Student: A phenylalanine sits on a loop of the target, esterase YqiA from Shewanellaceae, beside a helix rich in glutamates. How does this 64-residue minibinder meet it?

Target: MLLYIHGFNSSPQSDKARVTAEYLRTHYPQLAFFQPQLPSSPIAAIALLEEICVEAIAEGESLAFIGSSLGGYYSSYLAERFGGLAVLVNPAIKPFELFEQFVGPQYNPYTDEHYHLSINDKADIAKYDTKVINHPERFLVLLQTGDEVLDYRQALHKYHHCALYCQPGGDHSFVGYQQHLTKICQFLKLD

Starting binder: EKKKPFNPETDDLDDLDFTEIGAERAPKRFIKRFFKRKLKRLARENPGLSAEELKELYYEELRR

Tutor: All structures and outcomes here are computed, not measured. That residue, target Phe34, touches binder Ala23, Ala26, Phe30 and Phe35. The binder's first helix also lies against the glutamate-rich helix, while its C-terminal end reaches target Gln37, Pro39 and Glu113. Each mutant is compared with the template, the best design so far.

Student: What about leucine in place of Ala23, which touches target Phe34, and alanine in place of the binder's own Phe34, which rests on target Leu48, Glu51, Ile52 and Glu55?

Tutor: The mutant ranks worse, with no reliable pose. Alanine probably leaves that helical patch uncovered, though either replacement could be responsible.

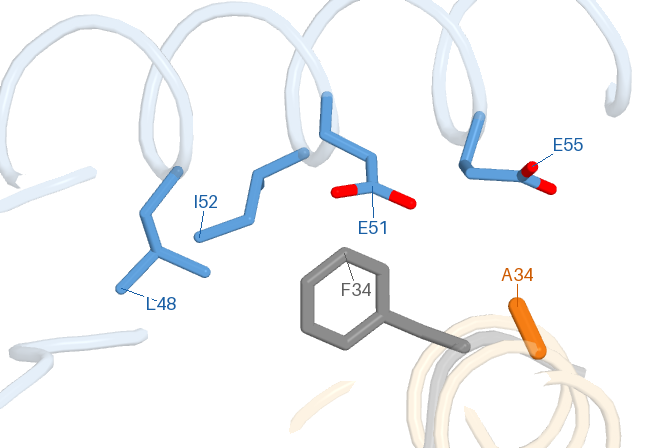
Alanine (orange, new) in place of binder Phe34 (gray, old), with target Leu48, Glu51, Ile52 and Glu55 (blue). Each close-up shows one of several predicted models, with close polar atoms joined by dashes; only those that persist from model to model count as bonds in the text.

Student: And tryptophan in place of that same Phe34, with asparagine in place of Lys28, a loop residue without lasting contacts?

Tutor: Predicted affinity increases, and this becomes the template. The pose shifts: Trp34 meets target Phe34, Leu48, Ile52 and Glu55, and Asn28 reaches target Ala32. The larger ring may bridge the target's helix and loop, but its effect isn't isolated.

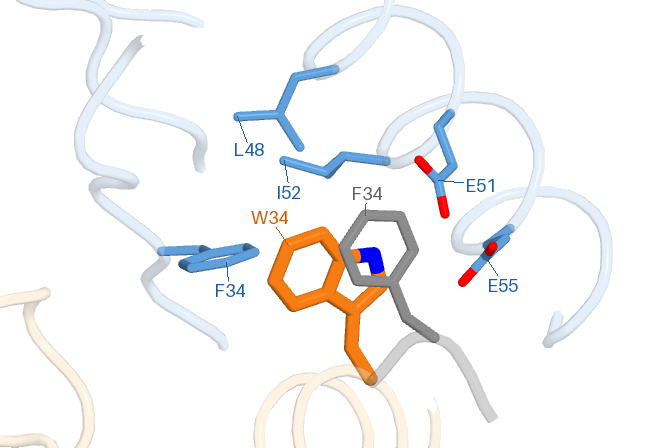
Tryptophan in place of binder Phe34, with target Phe34, Leu48, Ile52 and Glu55.

Student: Take asparagine in place of Gly22, lysine in place of Arg25 and leucine in place of Phe30. Gly22 grazes target Phe33 and Gln35, Arg25 now has no steady partner, and Phe30 lies among target Met1, Phe34, Ile52, Glu55, Ala56 and Glu59.

Tutor: The calculation strongly disfavors it and cannot place the binder confidently. Losing the well-surrounded ring is one plausible cause.

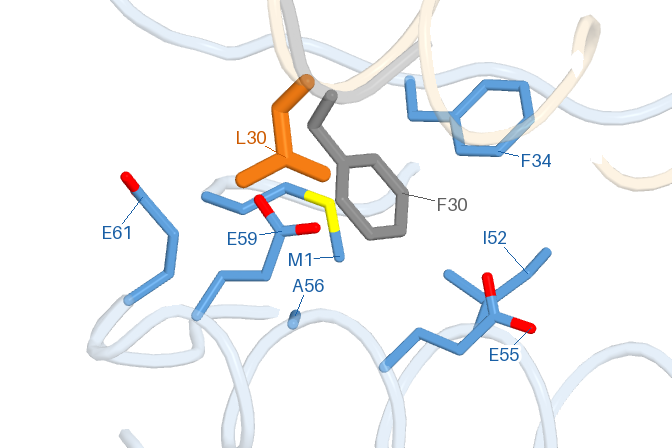
Leucine in place of binder Phe30, with target Met1, Phe34 and Ala56.

Student: What of leucine in place of Ile21, asparagine in place of Gly22 and leucine in place of Tyr59? Ile21 touches target Phe34 and pairs backbones with target Gln35; Tyr59, in the second helix, brushes target Gln37.

Tutor: This is predicted to bind far more tightly, and all three carry forward. Asn22 hydrogen-bonds to the backbone of target Phe33 and Gln35 and rests on target Phe34, while binder Arg64 gains bonds to target Ser40. The leucines make little or no contact, so the asparagine's amide seems the likeliest contributor.

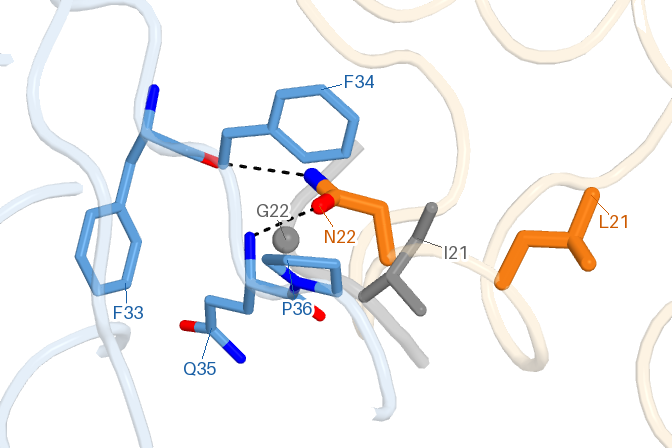
Asparagine and leucine in place of binder Gly22 and Ile21, with target Phe33 through Pro36 and the old binder laid onto the new pose.

Student: Suppose we have leucine in place of both Phe30 and Phe35, first-helix rings that touch target Phe34?

Tutor: Predicted affinity decreases sharply. Leu30 keeps target Met1, Glu59 and Glu61 but loses target Phe34, which Leu35 only skims. Binder Asn22 loses its hydrogen bonds too. Leucine is hydrophobic, but perhaps too small to stand in for these rings.

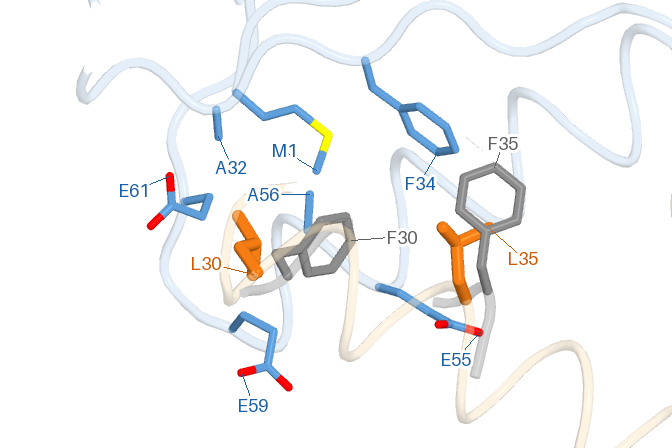
Leucines in place of binder Phe30 and Phe35, with target Met1, Phe34 and Glu59.

Student: How about phenylalanine in place of Trp34, against the target helix, and arginine in place of Lys38, which forms a salt bridge with target Glu51?

Tutor: It ranks far worse. Both new residues keep the same partners, so local contacts don't explain it. Elsewhere, binder Ile31 loses target Ala32, and the tail loses bonds to the backbone of target Thr111 and Ser40.

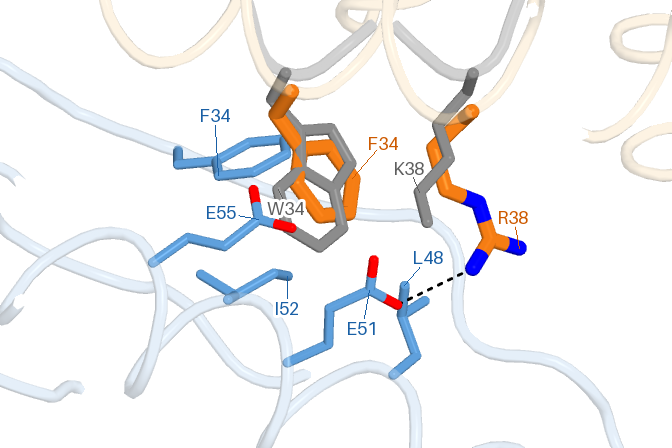
Phenylalanine and arginine in place of binder Trp34 and Lys38, with target Leu48, Glu51 and Ile52.

Student: Consider serine in place of Arg37, alanine in place of Leu62 and lysine in place of Arg63. On the target, the first pairs with Glu55 and Glu59, the second touches Gln37 and Pro39, and the third meets Thr111 and Glu113.

Tutor: Much weaker binding is predicted, without a dependable pose. Lysine preserves the charge, so the lost salt bridges or the shortened leucine look more suspect.

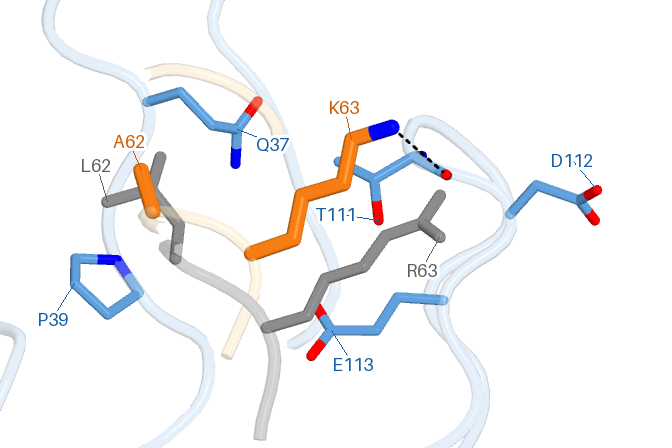
Lysine and alanine in place of binder Arg63 and Leu62, with target Gln37, Pro39, Thr111 and Glu113.

Student: And tryptophan in place of Phe35, beside target Phe34, with arginine in place of Lys38, beside target Glu51?

Tutor: That is heavily disfavored, and no convincing complex emerges. Tryptophan might crowd the target's ring, although Arg38 has now appeared in two poorly ranked mutants.

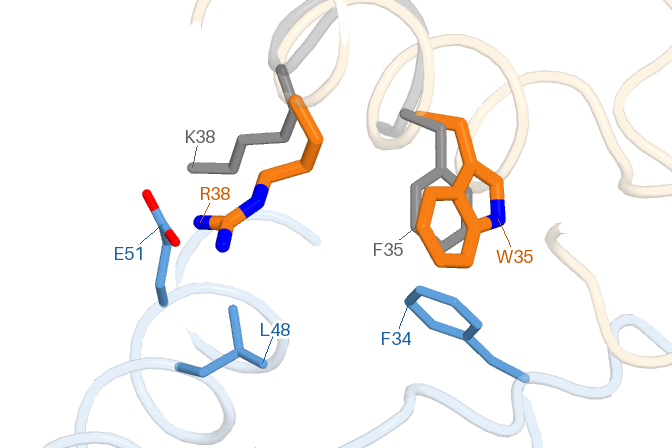
Arginine and tryptophan in place of binder Lys38 and Phe35, with target Phe34, Leu48 and Glu51.

Student: What happens with phenylalanine in place of Asn28, which touches target Ala32, and lysine in place of Arg33, which pairs with target Glu59?

Tutor: Predicted affinity decreases greatly, and the placement is uncertain. The ring may be too bulky there, or the shorter lysine may reach the glutamate less easily.

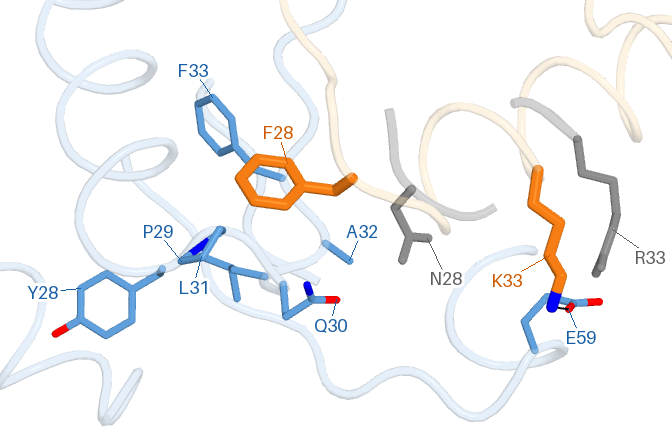
Phenylalanine and lysine in place of binder Asn28 and Arg33, with target Ala32 and Glu59.

Student: What about phenylalanine in place of Trp34, on the target helix, with valine in place of Leu62, on target Gln37 and Pro39?

Tutor: The pair ranks much worse. The smaller ring keeps its partners, but Val62 loses target Pro39. Valine may be too short. Both returns to phenylalanine also cost contacts at binder Ile31 and Arg64, suggesting that tryptophan helps seat the whole binder.

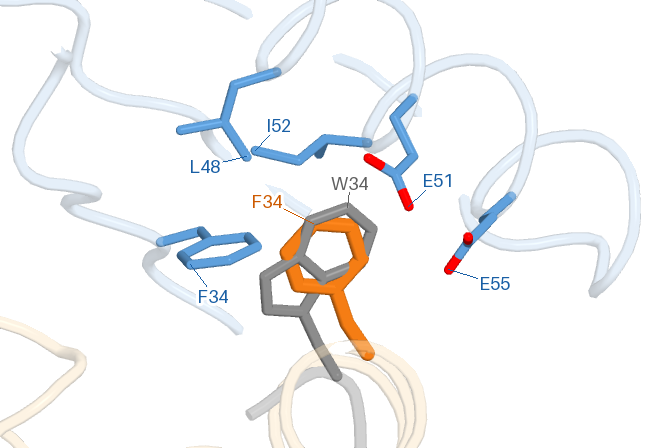
Phenylalanine in place of binder Trp34, with target Phe34, Leu48 and Ile52.

Student: Take isoleucine in place of Tyr58, which grazes target Leu48, and asparagine in place of Arg63, which bonds to target Thr111's backbone and lies against target Glu113.

Tutor: The calculation strongly disfavors this, leaving the pose unresolved. Asparagine is neutral and may fall short of those partners, while β-branched isoleucine could disturb the second helix.

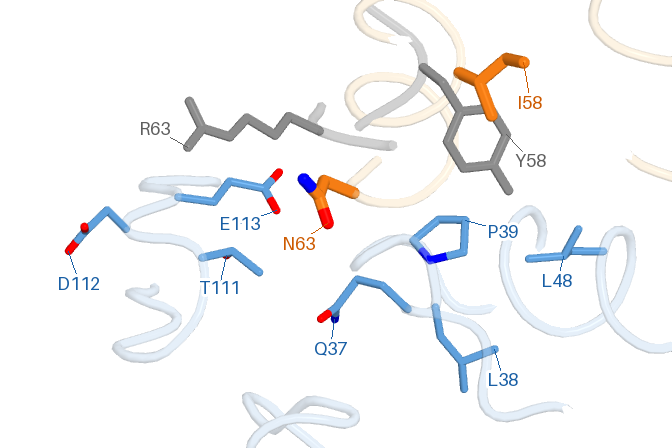
Asparagine and isoleucine in place of binder Arg63 and Tyr58, with target Leu48, Thr111 and Glu113.

Student: And leucine in place of Phe30, by target Met1 and Phe34, with proline in place of Arg33, the partner of target Glu59?

Tutor: It is predicted to bind far more weakly, with no trustworthy pose. Proline removes the charge and probably distorts the first helix, on top of the missing ring.

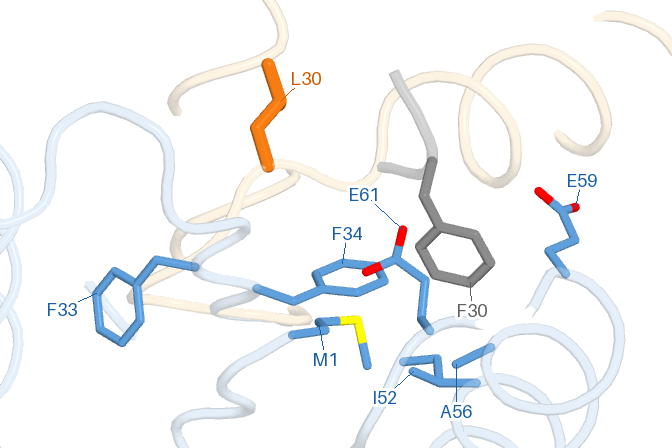
Leucine in place of binder Phe30, laid onto the template's pose, with target Met1, Phe34 and Ala56.

Student: Consider serine in place of Asn22, arginine in place of Gly48 and arginine in place of Leu62. Asn22 bonds to the target's backbone, Gly48 sits in a loop without steady contacts, and Leu62 covers target Pro39.

Tutor: Together they are computed to be very unfavorable, and the binder finds no clear position. Serine may not span the amide's bonds, and a charge may suit the proline's nonpolar ring poorly.

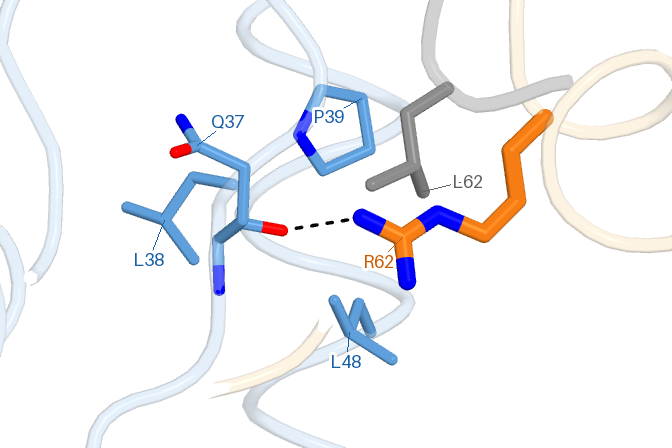
Arginine in place of binder Leu62, with target Gln37, Pro39 and Leu48.

Student: What of glutamine in place of Leu62 and asparagine in place of Arg63, which touch target Pro39 and Glu113 respectively?

Tutor: This ranks far worse, and its contacts can't be read reliably. That fits a preference for a nonpolar side chain at binder position 62 and a long cation at 63, without separating them.

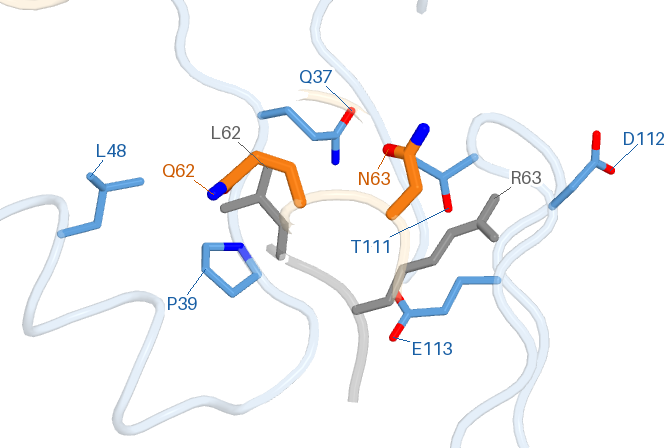
Glutamine and asparagine in place of binder Leu62 and Arg63, with target Gln37, Pro39 and Glu113.

Student: How about lysine in place of both Arg25, which lacks a steady partner, and Arg63, which meets target Thr111 and Glu113?

Tutor: The calculation favors it, making it the template. Lys63 keeps the same contacts, and Lys25 remains unengaged. A long cation evidently still fits the tail, but the contacts don't explain the gain.

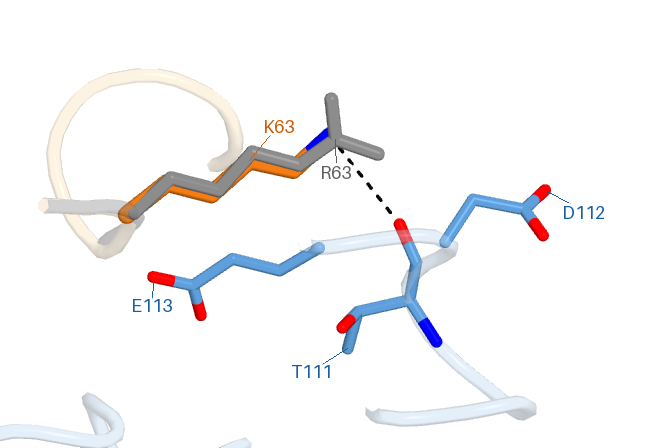
Lysine in place of binder Arg63, with target Thr111, Asp112 and Glu113.

Student: Take methionine in place of Trp34, leucine in place of Phe35 and phenylalanine in place of Lys38. Both old rings touch target Phe34, and the lysine pairs with target Glu51.

Tutor: Predicted affinity decreases steeply, with no settled pose. Giving up aromatic packing and a salt bridge together is probably too costly.

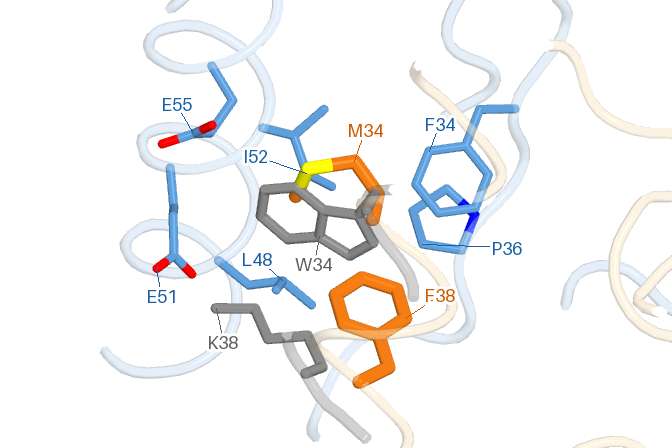
Methionine and phenylalanine in place of binder Trp34 and Lys38, with target Phe34, Leu48 and Glu51.

Student: And tryptophan in place of Ile31, with tyrosine in place of Arg64? Ile31 lies along target Ala32 through Phe34. Arg64 hydrogen-bonds to target Ser40 and His116 and forms a salt bridge with target Asp121.

Tutor: The mutant ranks much worse. Trp31 retains only target Phe34, and binder Asn22 loses contacts with that loop. Tyr64 hydrogen-bonds to target Asp121 but offers it no charge. Crowding or the lost salt bridge could be responsible.

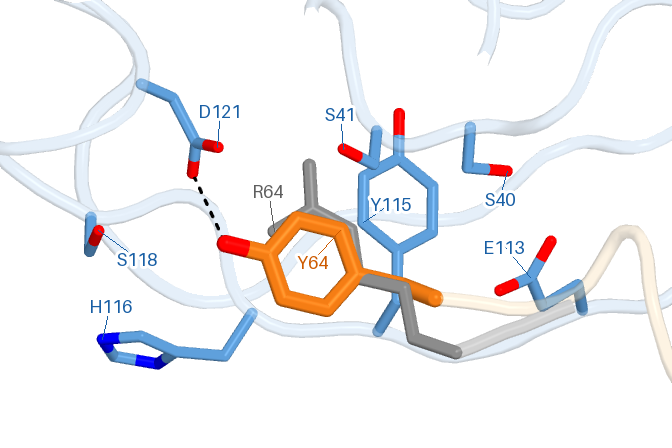
Tyrosine in place of binder Arg64, with target Ser40, Tyr115, His116 and Asp121.

Student: What about glycine in place of Asn22 and alanine in place of Ile31, which both contact the loop around target Phe34?

Tutor: Far weaker binding is predicted. Gly22 only pairs backbones with target Gln35, and Ala31 touches only target Phe34. These small residues probably leave too much of the loop unheld.

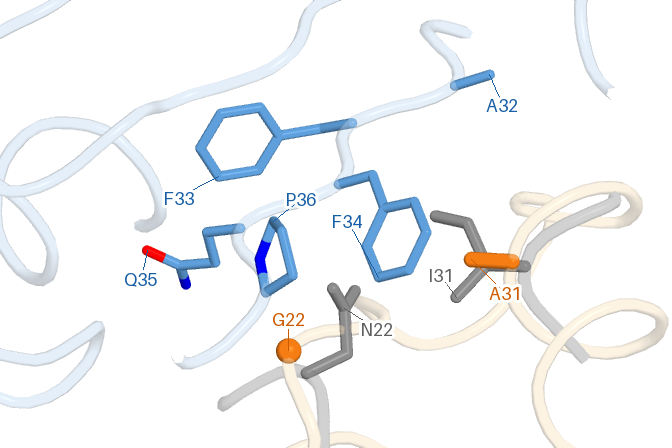
Glycine and alanine in place of binder Asn22 and Ile31, with target Ala32 through Pro36.

Student: Which design comes out best?

Tutor: The template carrying Leu21, Asn22, Lys25, Asn28, Trp34, Leu59 and Lys63. It ranks far better than the start, and its interface is predicted with confidence.

Final binder: EKKKPFNPETDDLDDLDFTELNAEKAPNRFIKRWFKRKLKRLARENPGLSAEELKELYLEELKR

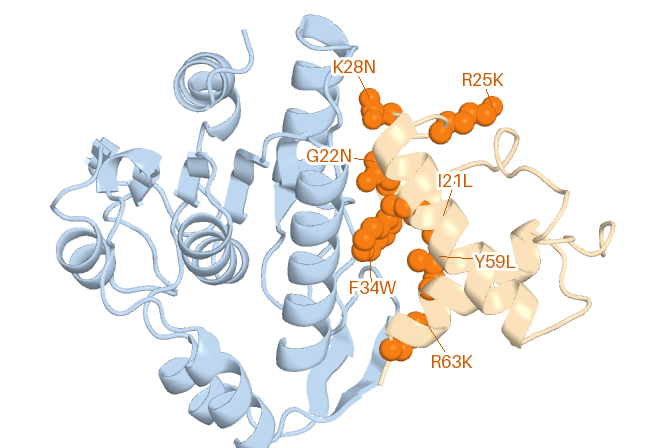
The final complex, with the target pale blue, the binder pale orange and side chains that differ from the start as orange spheres.

Student: So what does this target want from a binder?

Tutor: The replacements come in groups, so individual preferences are inferences. The predictions favor surrounding target Phe34 with binder phenylalanines at 30 and 35, isoleucine at 31 and tryptophan at 34, which also covers target Leu48 and Ile52. An asparagine at binder position 22 supplies hydrogen bonds to the neighboring target backbone.

Around that core, they favor positive charge: binder Arg33, Arg37 and Lys38 pair with target Glu59, Glu55 and Glu51. At the binder's C-terminal end, they favor leucine at 62 against target Pro39, a long cation at 63 by target Thr111 and Glu113, and arginine at 64 for target Ser40 and Asp121.

They argue against shrinking the core rings, adding bulk at binder positions 28, 31 or 35, putting proline in the first helix, removing those positive charges, or making binder Leu62 smaller or polar.